The target is a DUF951 domain-containing protein: MPLKLNVGDIVVLKKSHPCGGNEFEIKRVGMDFRIKCIKCGKELWIDRVNLEKRVRKVMQAEGGEEKA

The starting binder is an antibody Fv: VH: QVQLVQSGAEVKKPGASVKVSCKAFGYDFIDDYIHWVRQAPGQGLEWVGWIDPENGETKYAQKFQGRVTMTRDTSISTAYMELSRLRSDDTAVYYCAREPTDVIDAGLDVWGQGTMVTVSS VL: DIQMTQSPSSVSASVGDRVTIACRASQDIYDQVNWYQQRPGKAPQLLIYAASNLQSGVPSRFSGSGSGTDFTLTINSLQPEDFATYYCQQDRHSIYTFGGGTKLEIK

Predicted starting complex, target first:
């Protein structure tokens, strides 16, 4: 089931990232996603299916849908 | 120490089913995906599918659709793969392997020892 | 489905040699390739993930490179324990496909 993912949304991972953070901001939406760890700032590309396997929940940004 | 321990070797006749178990140790079983990969004698690795132990969601390789069922029992940290309507070319070592969810783009980092399944008349 | 073609299927080499193993995807998979080593009679072991990242505990003589469709595993200064079969594997869309393997034999 595809998650609704917009620029500015925060994805919460099932497990902590090695840096200790588990929250990533969606920076770009397209064929792949660009995501950024909120704690350490690392950015990476990931395809939708692999991202969805790792996400526990999505926190939608206030007003983010209007600006996406 | 993270470890996957599989059930013992099986000998089956064509048309039967086999169910292989994979018990996880040293991590929270529901956190990471379990994959099944097989290897026929003298051949390469072939992906069978994965299961999310948290909710039981599965994905199977197309060639196994309709013949494979992956399940789990979270109370004993154990994953299962059942393959039905066996034929001689299902003879292989069947591995379980872990895909961690704390690394966004990680491979299969821990493997079971393998279970030999022999299908012969 | 994404096909992974490994070459060569086997290679003969001596301790101390540098060996490269190639893997080609049938379509763009970005950096979504992993490499495994399988010693005879043993389960595979992860060497490289996401094309170029060394798995914890893997010697630095192993390296991976490439993006898109063409990927390479390199072993610098071959050791006796490196004689094994090597597999590439793609995980695009969480559908796994392995290459056919490359058997590295002692000369």
């Amino acid at each position: 089931m595809p998650l609704k993912l917009n620029v500015g949304d925060i994805v919460v991972l099932k497990k902590s990232h090695p840096c200790g953070g588990n929250e990533f901001e969606i920076k770009r939406v397209g064929m792949d996603f660009r995501i950024k760890c909120i704690k350490c700032g690392k950015e990476l590309w990931i395809d939708r299916v692999n991202l969805e396997k790792r996400v526990r929940k999505v926190m939608q940004a206030e007003g983010g849908e209007e600006k996406a | 120490q993270v470890q996957l321990v599989q059930s013992g070797a099986e000998v089956k006749k064509p048309g039967a089913s086999v169910k292989v178990s994979c018990k996880a140790f040293g991590y929270d079983f529901i956190d990471d995906y379990i994959h099944w990969v097989r290897q026929a004698p003298g051949q390469g690795l072939e992906w069978v599918g994965w299961i999310d132990p948290e909710n039981g969601e599965t994905k199977y390789a197309q060639k196994f659709q309709g013949r494979v069922t992956m399940t789990r029992d979270t109370s004993i940290s154990t994953a299962y793969m059942e393959l039905s309507r066996l034929r001689s070319d299902d003879t292989a070592v069947y591995y379980c392997a872990r895909e961690p969810t704390d690394v966004i783009d990680a491979g299969l980092d821990v493997w079971g020892q393998g279970t030999m399944v022999t299908v012969s008349s | 489905d994404i096909q992974m073609t490994q070459s060569p299927s086997s290679v003969s080499a001596s301790v101390g040699d540098r060996v490269t193993i190639a893997c080609r995807a049938s379509q763009d998979i970005y950096d979504q390739v992993n490499w495994y080593q399988q010693r005879p009679g043993k389960a595979p072991q992860l060497l490289i993930y996401a094309a170029s990242n060394l798995q914890s505990g893997v010697p630095s003589r192993f390296s991976g490179s490439g993006s898109g469709t063409d990927f390479t595993l390199t072993i610098n200064s071959l050791q006796p324990e490196d004689f094994a079969t090597y597999y590439c594997q793609q995980d695009r869309h969480s559908i796994y496909t392995f290459g056919g393997g490359t058997k590295l034999e002692i000369k």

Numbering runs sequentially along each chain. The site on the target has two basic patches, Lys14 and Lys15 in a loop and Lys53 and Arg54 in a helix. Its strands supply nonpolar Leu13, Phe24, Leu44, Trp45 and Ile46, along with acidic Asp32 and Asp47. All structures and effects on binding described here are a model's predictions, presumably reasonable but not measured. Each step modifies the baseline, the best design so far.

Heavy-chain Thr101Asp, applied to the starting design, is predicted to yield a looser binder. Thr101 only grazes the target's two basic patches. An acid might seem a natural partner for them, but the variant cannot be placed reliably on the target, so contacts do not explain the loss. Threonine stays.

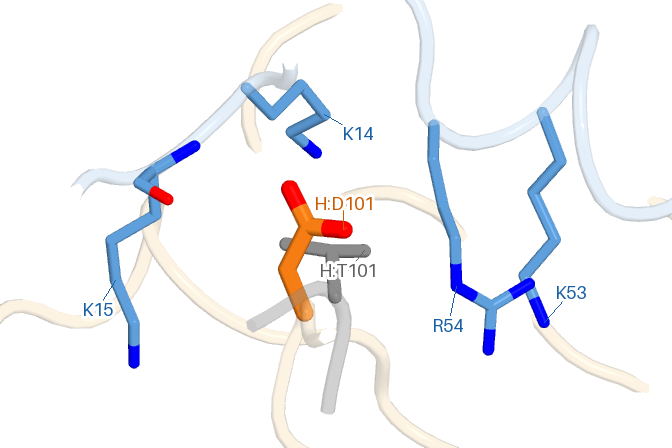
Heavy-chain Thr101Asp, with the old side chain in gray, the new one in orange, and target Lys14, Lys15, Lys53 and Arg54 in blue. These views use one predicted model apiece and draw its polar contacts as dashes; a bond that most other predictions lack is treated as absent in the text.

Heavy-chain Tyr33Asp + light-chain His93Asn + light-chain Ser94Asp seems to hurt modelled binding severely. In the baseline, Tyr33 hydrogen-bonds to target Lys14 and the Lys53 backbone, His93 makes a backbone hydrogen bond to target Asp47, and Ser94 hydrogen-bonds to target Lys53. The variant has no dependable binding geometry, and no single replacement can be blamed from this step. All three are dropped.

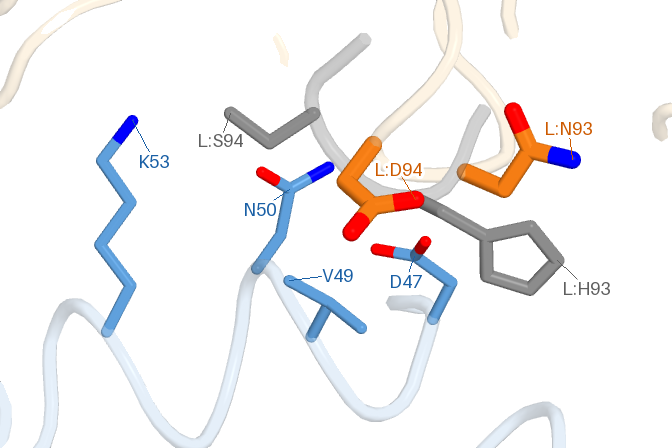
Light-chain Ser94Asp and His93Asn, with target Asp47, Val49, Asn50 and Lys53.

For heavy-chain Ile104Ser + heavy-chain Ala106Met + light-chain Gln32Asn, the computed result is approximate parity with the baseline. The small, polar serine gives up isoleucine's packing against target Leu13, Leu44, Ile46 and Arg54. Methionine reaches target Ile46 and Asn50, where alanine only brushed Arg54, and asparagine preserves glutamine's hydrogen bond to target Asp47. Elsewhere the heavy chain gains contacts and the light chain loses some. These changes may cancel, and the baseline stands.

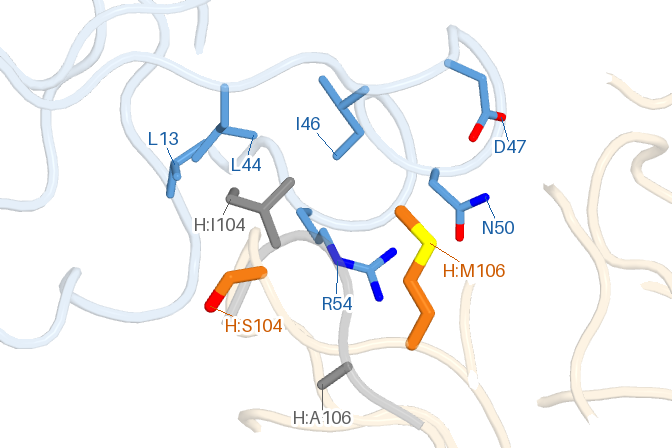
Heavy-chain Ile104Ser and Ala106Met, with target Leu13, Leu44, Ile46, Asn50 and Arg54.

In comparison to the baseline, the binder carrying light-chain Ser94Asp alone shows a large loss of predicted affinity. Serine lies against target Lys53 and hydrogen-bonds to it, whereas the aspartate variant finds no convincing fit. A nearby lysine is apparently not enough to accommodate a carboxylate in these surroundings, and the replacement is discarded.

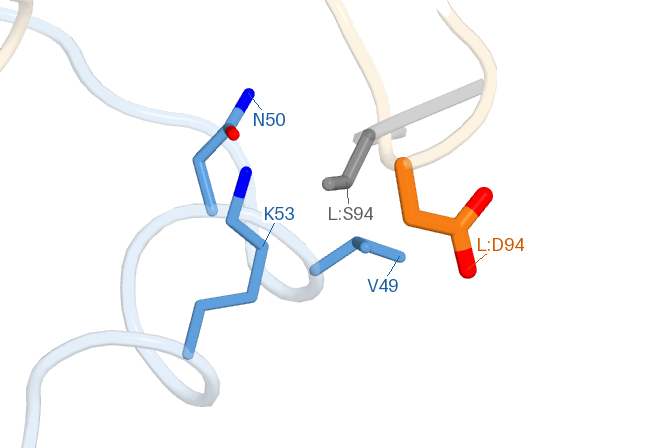
Light-chain Ser94Asp, with target Val49, Asn50 and Lys53.

As a result of heavy-chain Glu99Asp, expected affinity decreases sharply. Glu99 forms salt bridges with both target Lys53 and Arg54. Aspartate keeps the charge but is one methylene shorter, so reach probably matters, although the variant's placement is too uncertain to show this. Glutamate is retained.

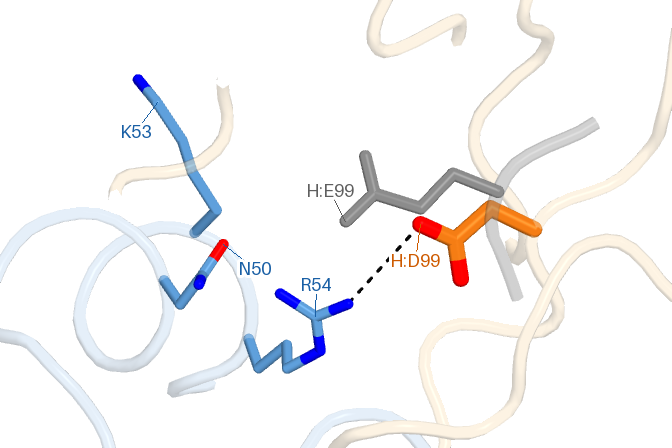
Heavy-chain Glu99Asp, with target Asn50, Lys53 and Arg54.

Heavy-chain Asp32Glu + heavy-chain Thr101Ser + heavy-chain Ile104Val + light-chain Arg92Trp is predicted to yield a much looser binder. In the baseline, heavy-chain Asp32 pairs with target Lys15, Thr101 makes only glancing contact, Ile104 covers the nonpolar patch, and Arg92 bridges target Asp32 and Asp47. Tryptophan cannot make those salt bridges, but with four replacements and no trustworthy complex, the cause remains open. None is kept.

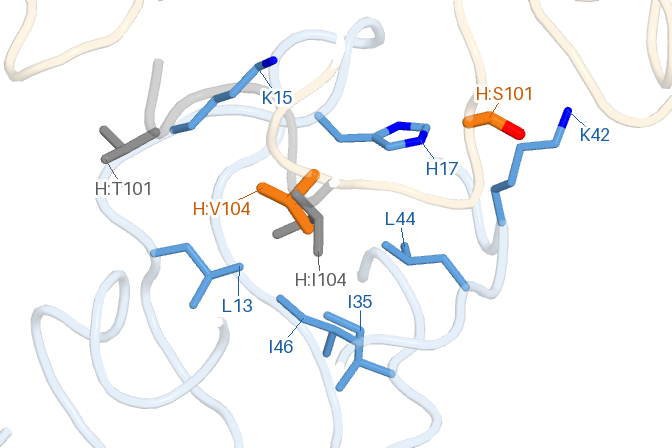
Heavy-chain Ile104Val and Thr101Ser, with target residues including Leu13, Lys15, Leu44 and Ile46.

For light-chain Asp91Gly, the computed result is a gain in binding over the baseline. Both residues hydrogen-bond to target Asn50 through their backbone, so that bond needs no side chain. Light-chain Gln32 shifts its hydrogen bond from target Asp47 to the Trp45 backbone, and heavy-chain Arg98 no longer sits near the like charge of target Lys15. Removing the carboxylate may let the Fv settle more comfortably. This variant becomes the baseline.

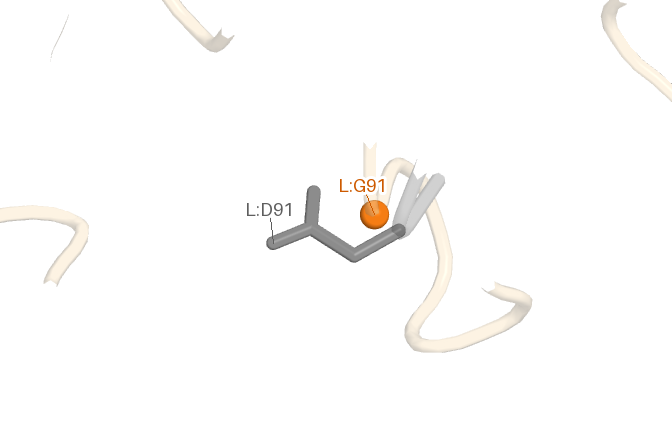
Light-chain Asp91Gly, with no target residue close enough to be drawn.

Compared with this new baseline, the binder carrying light-chain Ser94Asp shows a large loss of predicted affinity. Serine's hydrogen bond and packing with target Lys53 again give way to an unresolved complex. Gly91 alone evidently does not make the acid acceptable, and serine stays.

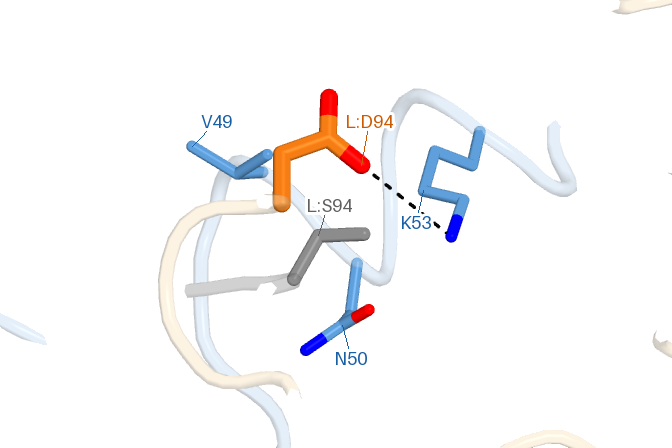
Light-chain Ser94Asp in the Gly91 design, with target Val49, Asn50 and Lys53.

As a result of heavy-chain Ala106Met + light-chain Tyr30Met + light-chain His93Asn, expected affinity increases. Met106 rests against target Asn50, where alanine had no lasting contact. Met30 gives up tyrosine's hydrogen bond to target Asp32, but keeps the packing on Asp32 and Trp45 and adds Ile46. Asn93 preserves the backbone bond to target Asp47 while its packing moves to Val49. Light-chain Arg92 loses its salt bridge to target Asp47. Flexible methionines may follow this surface better, though the credit cannot be divided. All three replacements enter the baseline.

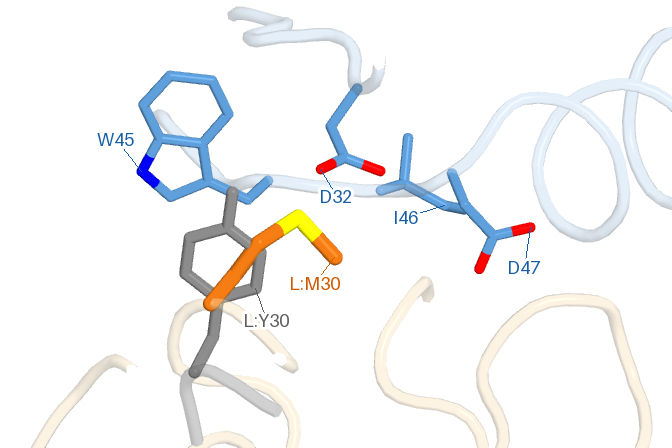
Light-chain Tyr30Met, with target Asp32, Trp45, Ile46 and Asp47.

Light-chain Arg92Lys, applied to this binder, is predicted to loosen binding. Lysine keeps the salt bridge to target Asp32 and lies against Asp47, while light-chain Met30 loses touch with target Ile46. Charge alone seems insufficient, and arginine's broad guanidinium group may suit the site better. Arginine remains.

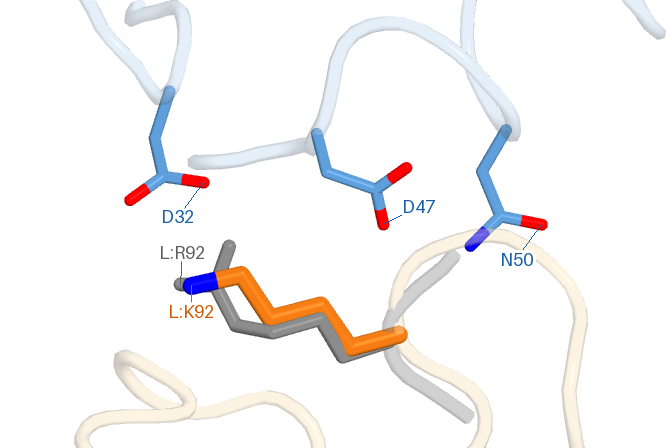
Light-chain Arg92Lys, with target Asp32, Asp47 and Asn50.

Heavy-chain Asp32Leu + heavy-chain Tyr33Phe + heavy-chain Thr101Val + light-chain Ser94Arg seems to hurt modelled binding greatly. In the baseline, heavy-chain Asp32 pairs with target Lys15, Tyr33 and Ser94 contact target Lys53, and Thr101 is peripheral. Removing an acid and adding a base beside these lysines plausibly spoils the charge match, but no reliable complex emerges to confirm it. The set is dropped.

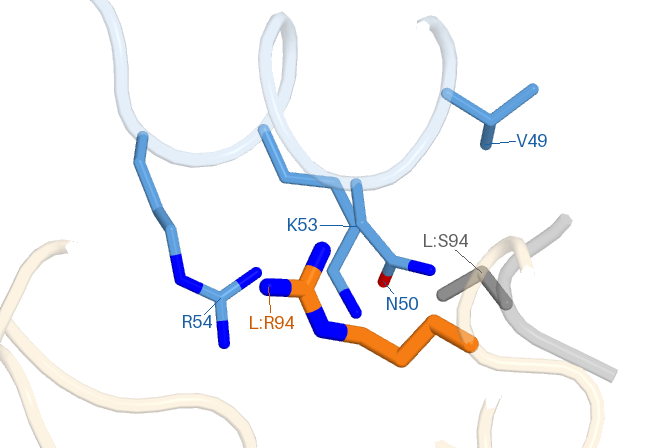
Light-chain Ser94Arg laid onto the earlier design's pose, with target Val49, Asn50, Lys53 and Arg54.

For heavy-chain Glu99Asp + heavy-chain Met106His + light-chain Met30Tyr, the computed result is a loss relative to the baseline. Asp99 holds target Lys53 but not Arg54, consistent with its shorter reach. His106 loses methionine's contact with target Asn50, and Tyr30 regains the hydrogen bond to target Asp32 but gives up Ile46. Each lost contact may contribute, and the baseline is unchanged.

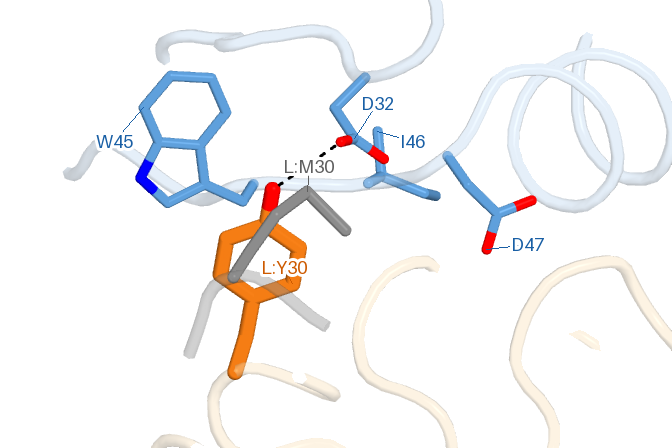
Light-chain Met30Tyr, with target Asp32, Trp45, Ile46 and Asp47.

In comparison to the baseline, the binder carrying heavy-chain Asp31Trp + heavy-chain Ile104Trp + light-chain Ser94Thr shows lower predicted affinity. Trp31 reaches target Lys14, where aspartate had no stable partner. Trp104 covers target Phe24, Lys42 and Leu44, while the baseline isoleucine touches only Leu44. Thr94, however, leaves target Lys53 for Val49 and Asn50, and heavy-chain Glu99 also loses that lysine. The added packing may not repay the lost polar bonds. None of the three is kept.

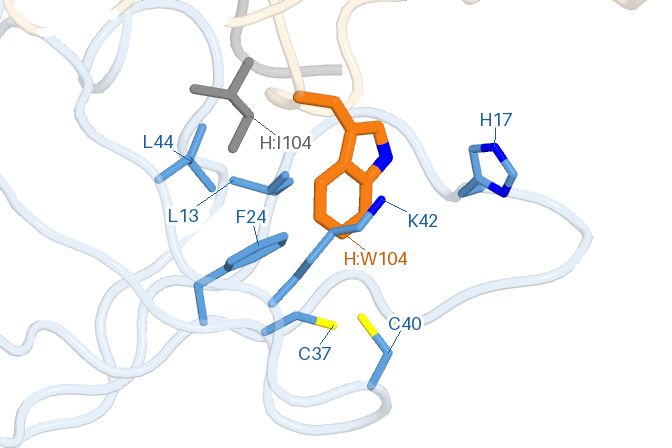
Heavy-chain Ile104Trp, with target residues including Leu13, His17, Phe24, Lys42 and Leu44.

As a result of heavy-chain Tyr33Asp + heavy-chain Pro100Thr + heavy-chain Thr101Ser + light-chain Ser94Asp, expected affinity increases. Asp33 replaces tyrosine's packing on target Lys53 with a salt bridge, joined by heavy-chain Asp52. Asp94 pairs with target Arg54 in place of serine's bond to Lys53. Thr100 makes a backbone hydrogen bond to target Lys15, where proline only skimmed Arg54, and position 101 stays marginal. Heavy-chain Glu99 switches from target Lys53 to Lys15.

Asp94 fares badly on its own, and also alongside Asp33 and Asn93 in the starting design, so context matters. Removing the proline may free the loop to redistribute the salt bridges, but no variant isolates this. All four replacements enter the baseline.

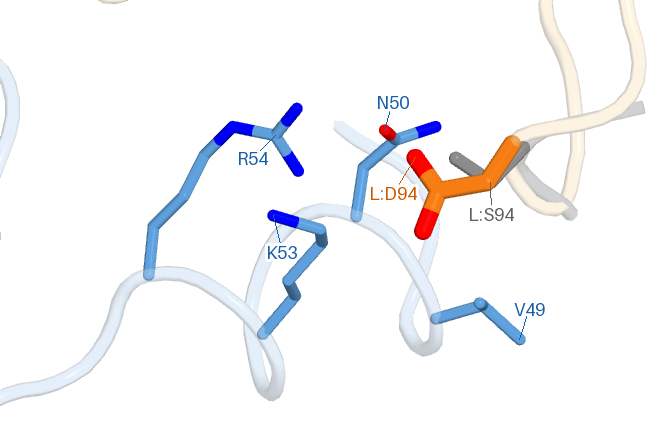
Light-chain Ser94Asp, with target Val49, Asn50, Lys53 and Arg54.

Light-chain Asp94Ala is predicted to yield a binder roughly equivalent to the baseline. Alanine forfeits the salt bridge to target Arg54 and only brushes Val49, Asn50 and Lys53, while heavy-chain Asp52 loses its bridge to that lysine. Those pairs apparently add little, perhaps because shedding water from the charges offsets their attraction. The baseline keeps Asp94.

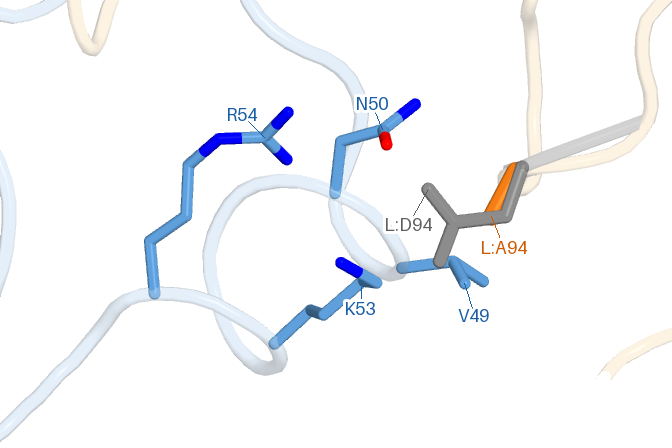
Light-chain Asp94Ala, with target Val49, Asn50, Lys53 and Arg54.

The best design overall is: VH: QVQLVQSGAEVKKPGASVKVSCKAFGYDFIDDDIHWVRQAPGQGLEWVGWIDPENGETKYAQKFQGRVTMTRDTSISTAYMELSRLRSDDTAVYYCARETSDVIDMGLDVWGQGTMVTVSS VL: DIQMTQSPSSVSASVGDRVTIACRASQDIMDQVNWYQQRPGKAPQLLIYAASNLQSGVPSRFSGSGSGTDFTLTINSLQPEDFATYYCQQGRNDIYTFGGGTKLEIK

It carries heavy-chain Tyr33Asp + Pro100Thr + Thr101Ser + Ala106Met and light-chain Tyr30Met + Asp91Gly + His93Asn + Ser94Asp. It is predicted to bind far better than the starting design, with moderate confidence in the modelled interface.

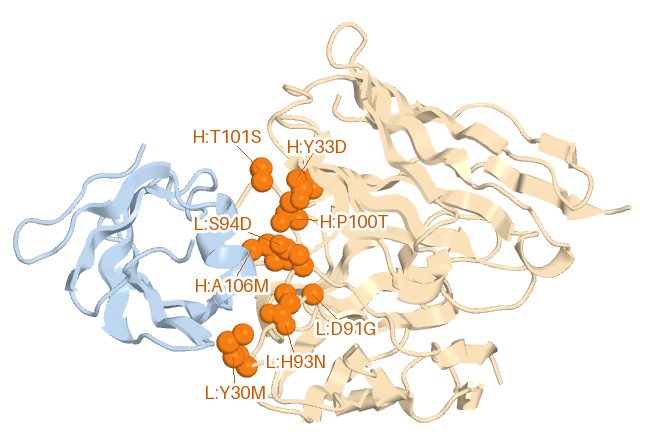
The whole final complex, with the target in pale blue, the binder in pale orange, and side chains that differ from the start as orange spheres.

Against this target, the predictions favor heavy-chain acids that reach the basic patches: Glu99 for target Lys15 and Arg54, Asp33 and Asp52 for Lys53, and Glu54 for Lys14. They favor aliphatic side chains over the strands, with heavy-chain Val103 and Ile104 around target Leu44, heavy-chain Met106 on Ile46, and light-chain Met30 on Trp45, although the methionines are supported only as part of a group. In the light chain, they prefer arginine to lysine at 92, opposite target Asp32, and glycine to aspartate at 91, with backbone bonds from 91 and 93 holding target Asn50 and Asp47. Light-chain position 94 accepts aspartate or alanine in the final setting. The predictions discourage shortening heavy-chain Glu99, counting on bulk to replace polar bonds, and adding an isolated acid merely because a target lysine is near.